A nanobody against the edge of a β-strand in an SseB domain

How does a binder take hold of a surface that is greasy in the middle and acidic around the rim? This site offered a β-strand with backbone groups available for pairing, hydrophobic side chains on the strand and nearby helices, and several glutamates. A partner had to fit the nonpolar surface without leaving those polar groups stranded.

The target was the SseB protein C-terminal domain-containing protein from Arenimonas oryziterrae: MSAEWEQLDRTAKSAMTAVLKKYRDVQCAYLLKRFDEGGVSHFTLSIVFDGEANSEAINAAISAFAGVAPPEKELEVLLLTPDLQRKVIAQAKAEPFYVRD

The starting binder was a 125-residue nanobody: QVQLVESGGGSVQAGGSLRLSCAASGSTYTLYLLGWFRQAPGKEREGVAALDTRLGSTYYANSVKGRFTVSLDNAKNTVYLQMNSLKPEDTALYYCAAARWSTEELYRPSNYMYWGQGTQVTVSA

Folding the sequences together gives this model.
């Protein structure tokens, strides 16, 4: 489980980076895991935009994730405000997998 | 392709009630953000009431707090807007909107990916 998880994490981050870098309004992105009440794991793409959300960028990332993840794993997406970004970083001790150059 | 279909609009006298429904179909993904917007002639589209099911949050415009209630029936993929104590100022075209992502800013139309065609609500004095 742990090794398969880490491989999916790395592969998903790589696939999503390849598409997100095409969208200049994406500032940065995090891929985080949470467990629901039944103990099922979920991945969350938490993403920061310059200004308004860009659905094309989000859909590209979702498609990239689906291309490498098991078919039953749905990517969750959370739009970050500055306040929510601070909370996510603090609570998850998270680092972004993608940052715009 | 996701489709949102509103129903339940109509004409009512001030003080009356209406219940709007929005049936969502065609999504293979969870729609976490669900909301109601309205637009009166000559005005900008404004957020009325919304839910974010991942964050567990709700939004109501100040003008409708205590009178309107948004709710979701997951089994039917249907979001509702219960509108009580209606006023002439509530007259507008009401739109259902949704997105497959979550946000803290439920009131912003630009955070919504899918939109219905709208249902007219007319409140006479």
């Amino acid at each position: 489980m742990s090794a398969e998880w880490e491989q999916l994490d790395r592969t998903a981050k790589s696939a999503m980076t390849a598409v997100l870098k095409k969208y200049r309004d994406v500032q940065c992105a995090y891929l985080l895991k949470r467990f629901d009440e039944g103990g099922v794991s979920h991945f969350t793409l938490s993403i920061v935009f310059d200004g308004e959300a860009n659905s094309e960028a989000i859909n590209a990332a979702i498609s990239a994730f689906a291309g490498v993840a098991p078919p039953e794993k749905e990517l969750e997406v959370l739009l970050l405000t500055p306040d929510l970004q601070r909370k996510v970083i603090a609570q998850a001790k998270a680092e972004p997998f993608y940052v715009r150059d | 392709q996701v489709q949102l279909v509103e129903s339940g609009g109509g004409s009512v006298q001030a003080g009356g009630s209406l219940r709007l429904s929005c049936a969502a179909s065609g999504s293979t993904y969870t729609l976490y953000l669900l909301g109601w917007f309205r637009q009166a002639p000559g005005k900008e589209r404004e957020g009325v009431a919304a839910l974010d099911t991942r964050l567990g949050s709700t939004y109501y415009a100040n003008s409708v707090k205590g009178r309107f209630t948004v709710s979701l029936d997951n089994a039917k993929n249907t979001v509702y807007l219960q509108m009580n104590s209606l006023k002439p100022e509530d007259t507008a075209l009401y739109y259902c909107a949704a997105a497959r992502w979550s946000t803290e800013e439920l009131y912003r139309p630009s955070n919504y990916m899918y939109w219905g065609q709208g249902t007219q609500v007319t409140v006479s004095a």

All structures and binding outcomes here came from computation, and none from experiment. Residues are numbered sequentially along each chain, with no antibody numbering scheme.

In the starting model, CDR3 made most of the contacts. The binder's S102 paired its backbone with target V77 and L79, while its W101 lay against target S55, I58, V77 and L79. From CDR1 and CDR2, Y32 and R54 met target E76, and L55 met target L78. Each design was built on the best design so far and compared with it.

The first design, Y32R/M113Q, ranked worse. In CDR1, the tyrosine had rested against target E76, and the arginine formed a salt bridge with E74 instead. Position 113 only grazed target N59 with either side chain. The new ion pair may not have repaid the lost packing, but the two mutations were not separated.

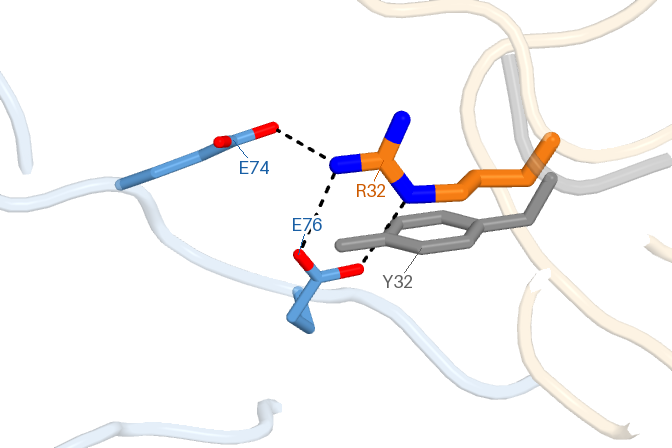
Y32R beside target E74 and E76, with the old side chain in gray, the new one in orange and target residues in blue. Throughout, dashed lines are the polar contacts of just the one model drawn; the discussion ignores those that don't recur across predictions.

L34M/R100N was computed to be unfavorable. Binder position 34 had no stable target contact before or after. The long R100 side chain had leaned on target I62, which the shorter asparagine hardly reached. That loss was a plausible cause, although binder M113 settled against target N59.

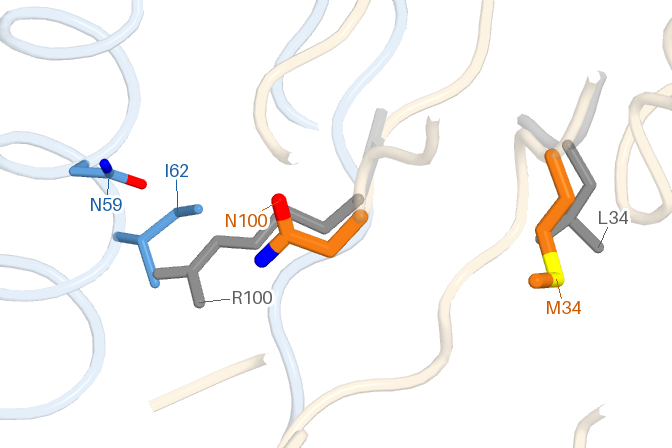
R100N and L34M, with target N59 and I62.

L55I/E104R came out far behind in the prediction, with no reliable binding pose. The binder's L55 had contacted target L78, and its E104 had hydrogen-bonded to T81 and touched L84. Changed branching at one position or reversed charge at the other could have disturbed the fit.

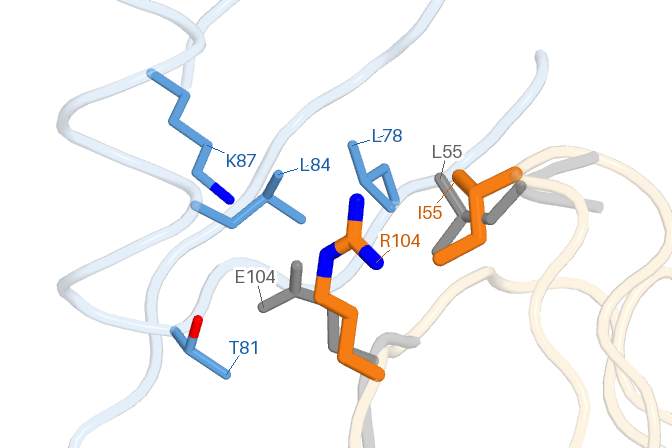
E104R and L55I laid onto the earlier design's pose, with target L78, T81, L84 and K87.

For S102M alone, the predicted effect was strongly negative, and the binder could no longer be placed with confidence. Serine had paired with the backbone of target V77 and L79 and sat against L78. Methionine has the same backbone groups, so the side chain was implicated, perhaps through crowding or loss of the hydroxyl.

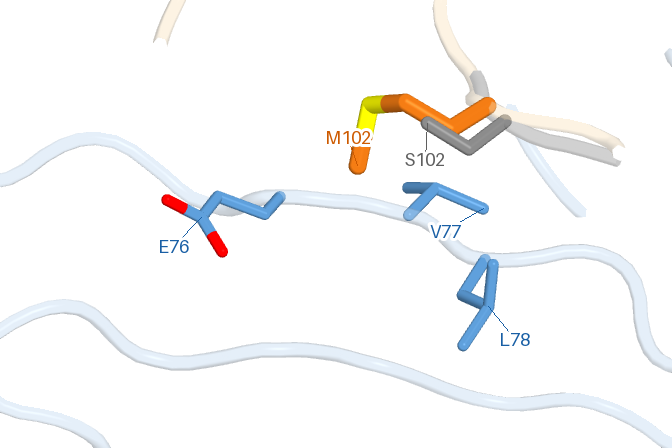
S102M, with target E76, V77 and L78.

L55F/E104P ranked far worse and gave no dependable pose. A bulky ring replaced the leucine beside target L78, while proline removed the carboxylate near target T81 and restricted the CDR3 backbone. Either could have been responsible.

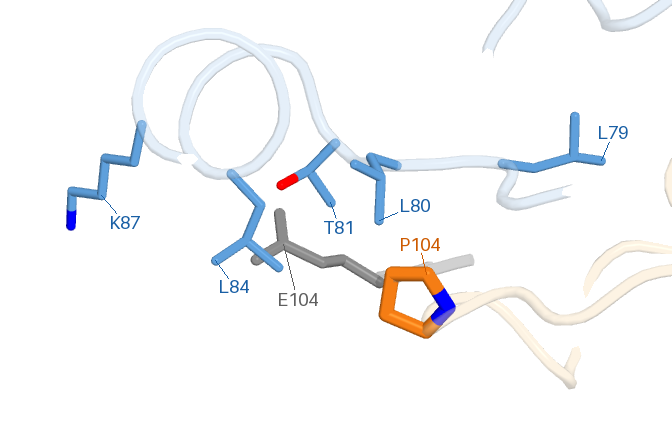
E104P, with target L79, L80, T81, L84 and K87.

Y32R/L34F/D52S/S57T came out ahead in the prediction, and all four mutations were carried forward. This time R32 formed its salt bridge with target E76, the residue the tyrosine had touched. The other three positions made no lasting target contact in either form. Binder R54 lost a hydrogen bond to target T44, and S102 lost its packing against L78. Arginine suited the acidic rim, but it had also appeared in a poorer design, so its companions may have mattered by shaping the loops.

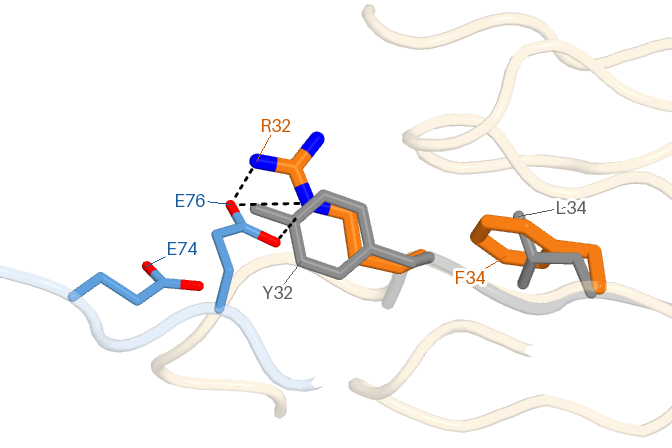
Y32R and L34F, with target E74 and E76.

T30K was computed to be unfavorable. The CDR1 threonine had made a backbone hydrogen bond to target E74, whereas lysine lay against that glutamate and formed a salt bridge. An exposed ion pair competes with water and restrains a flexible side chain, which may explain why the exchange did not pay.

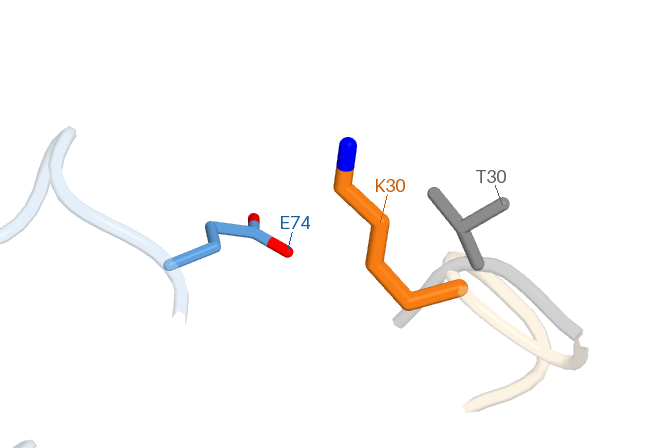
T30K, with target E74.

Y29S ranked better and joined the best design so far. The tyrosine had lain against target E74, and the serine made no steady contact. Binder R54 also ceased to sit close to the like-charged target R34, and R32 now bridged both E74 and E76. Removing the ring may have let the loops settle more comfortably.

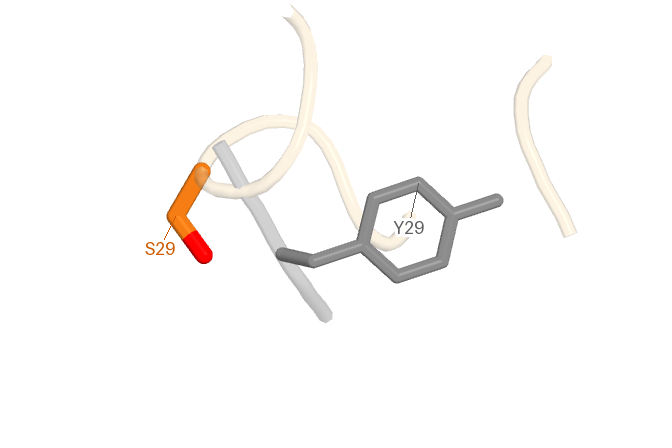
Y29S, with the old binder laid onto the new pose and no target residue close enough to be drawn.

The predicted effect of R32Y/R54G/S110G/N111K was strongly negative. Tyrosine still touched target E76 but gave up both salt bridges, and glycine gave up R54's bridge to E76. In CDR3, positions 110 and 111 had rested on target E52 and L79, respectively, and now barely reached them. New contacts from binder S29 to target E74 and from W101 to A53 evidently did not compensate.

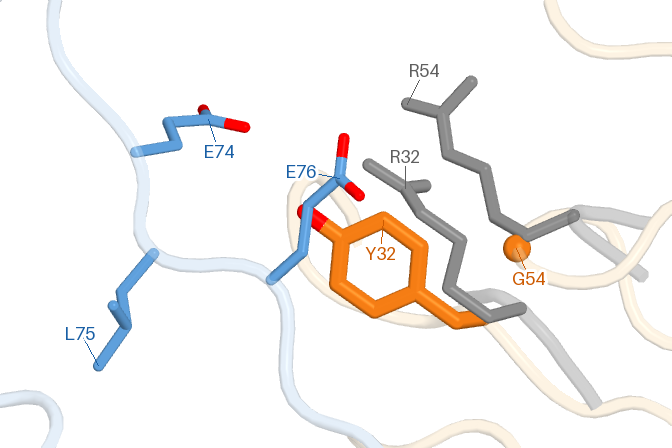
R32Y and R54G, with target E74, L75 and E76.

T103V came out far behind in the prediction, though it merely exchanged a hydroxyl for a methyl group. Both residues packed against target L79. Elsewhere, binder N111 lost its contact with L79, and R100 gained a hydrogen bond to target N59. The hydroxyl may have helped hold CDR3 in shape, but the contacts did not explain so large a drop.

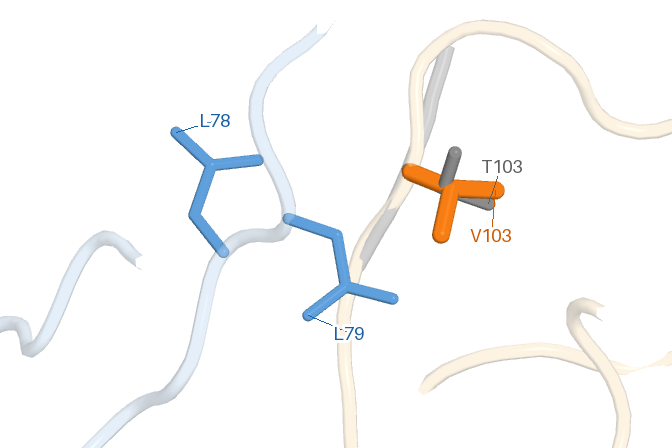
T103V, with target L78 and L79.

L55T/S102Q ranked far worse. Glutamine kept the backbone pairing with target V77 and L79, but threonine lost the leucine's contact with L78, and binder R54 no longer packed against E76. Strand pairing alone was therefore not enough to preserve the predicted binding.

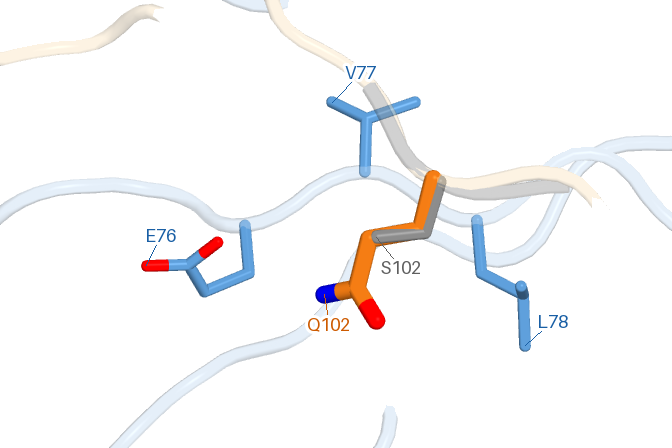
S102Q, with target E76, V77 and L78.

T30N/R100F/W101M/S102L was computed to be highly unfavorable, leaving no credible pose. T30 had only brushed target E74, but the other mutations replaced three consecutive CDR3 residues that met I62, the hydrophobic patch and the strand. Losing the broad tryptophan ring was one suspect among several.

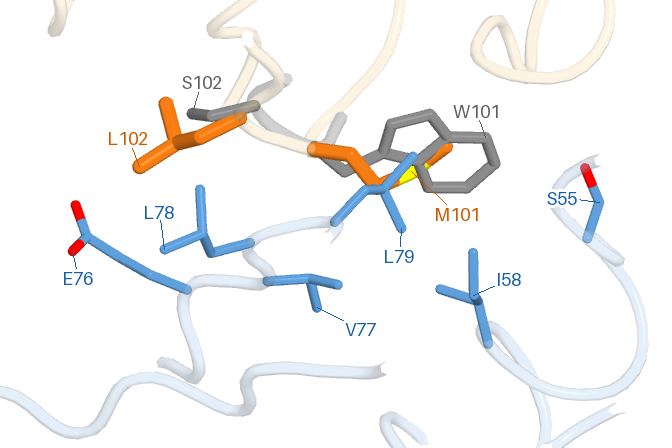
W101M and S102L, with target S55, I58, E76, V77, L78 and L79.

For S110A, the predicted effect was negative. Alanine still touched target E52, as serine had, and binder R100 gained a hydrogen bond to N59. The contacts showed no clear loss, though a hydroxyl plausibly made a better neighbor for a carboxylate.

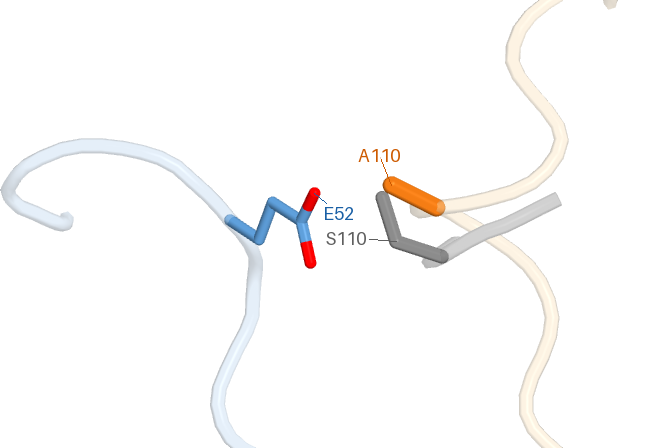
S110A, with target E52.

L55E/R100Y/E104Y/N111R ranked far worse, and no pose could be trusted. The original residues had contacted target L78, I62, L84 and L79, respectively. Putting new charges beside two leucines was chemically awkward, but the two added rings could also have contributed.

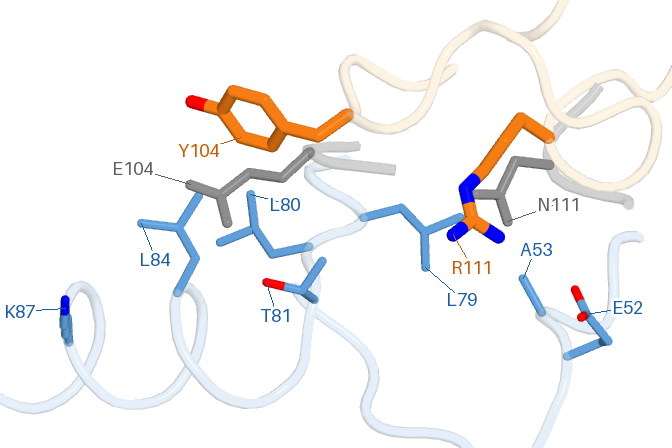
E104Y and N111R, with target E52, A53, L79, L80, T81, L84 and K87.

R54N/S102W came out far behind in the prediction, also without a reliable pose. Asparagine removed the charge that had paired with target E76, and tryptophan put the largest side chain where serine had lain along the strand. Crowding there would have been consistent with the methionine result.

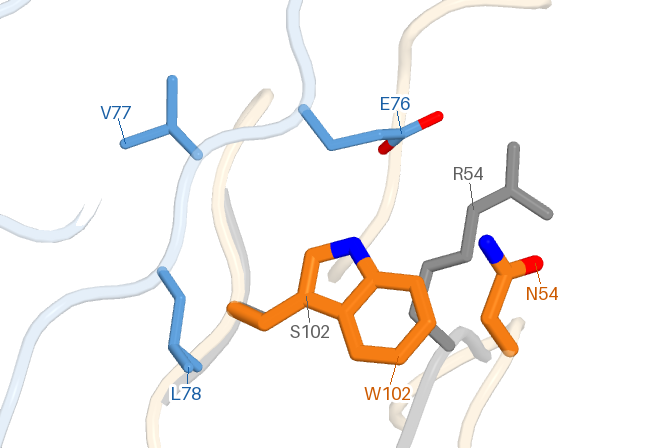
S102W and R54N, with target E76, V77 and L78.

Y112Q/M113Q was computed to be favorable and became the best design so far. Position 112 made no steady target contact either way, but Q113 hydrogen-bonded to target N59, which methionine had only grazed. Binder S110 also gained a hydrogen bond to E52. Against that, the salt bridges from binder R32 to E74 and from R54 to E76 disappeared, and R54 again approached target R34. M113Q had made no such bond in the first design, so its value may have depended on Q112 or the other inherited mutations.

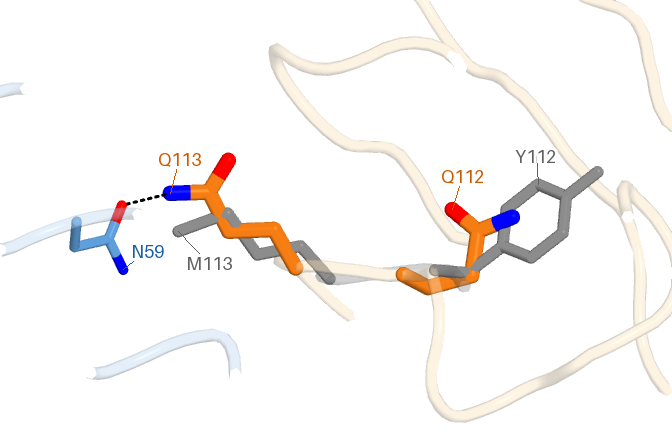
M113Q and Y112Q, with target N59.

L55F/N111F ranked far worse. F55 kept the contact with target L78, and F111 touched A53 as well as L79. However, binder T103 lost its contact with L79, and R32 lost its bridge to E76, while R54 regained one and moved clear of target R34. The larger rings may have displaced their neighbors.

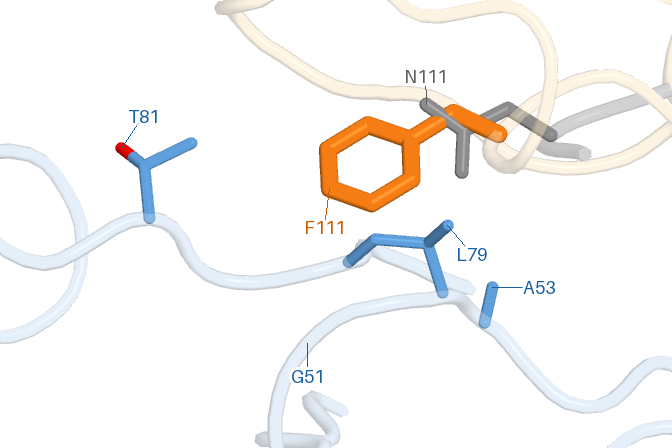
N111F, with target G51, A53, L79 and T81.

The predicted effect of R54E/S102G/E105S/S110T was strongly negative, with no convincing pose. Glutamate at 54 might have suited target R34, but it was also near E76. Glycine could have loosened the strand pairing, and the other two mutations altered residues that had contacted target T81 and E52. No single cause could be assigned.

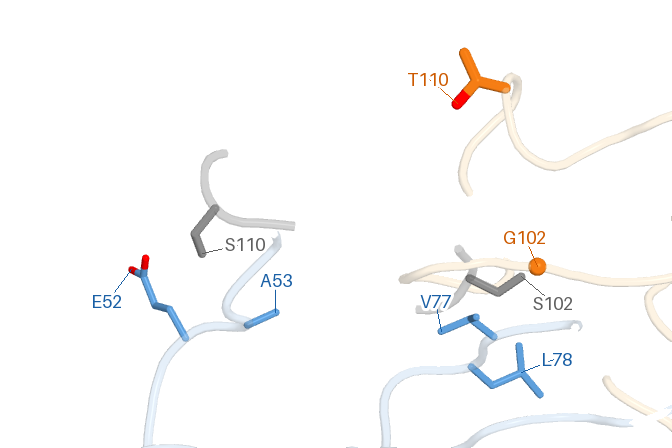
S102G and S110T, with target E52, A53, V77 and L78.

The best design overall was thus the one that added Y112Q/M113Q, carrying Y29S/Y32R/L34F/D52S/S57T/Y112Q/M113Q in all. It ranked far better than the start, and its interface was predicted with confidence.

Its sequence was: QVQLVESGGGSVQAGGSLRLSCAASGSTSTLRLFGWFRQAPGKEREGVAALSTRLGTTYYANSVKGRFTVSLDNAKNTVYLQMNSLKPEDTALYYCAAARWSTEELYRPSNQQYWGQGTQVTVSA

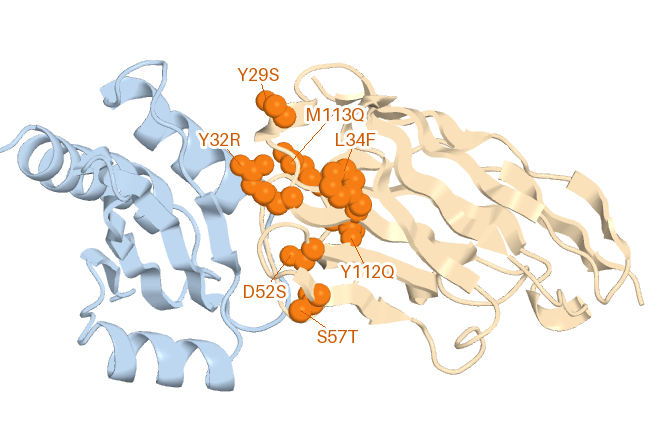
The whole final complex, with the target in pale blue, the binder in pale orange and side chains that differ from the start as orange spheres.

For this target, the predictions favored keeping the CDR3 core intact. That meant tryptophan at 101 across the hydrophobic patch, serine at 102 paired with target V77 and L79, and threonine at 103 against L79. Around them, the best models kept binder R100 on target I62, L55 on L78, N111 on L79, and E104 and E105 near T81. Of these positions, only 102 and 103 were changed alone.

At the rim, the predictions favored arginine at 32 facing target E76, a small residue such as serine at 29, serine at 110 beside E52, and glutamine at 113 reaching N59, in company with Q112. They disfavored every design that replaced S102 or L55, as well as valine at 103 and lysine at 30. Extra salt bridges and larger hydrophobic side chains did not reliably raise predicted binding, and the gains all came from mutations that left the central strand pairing in place.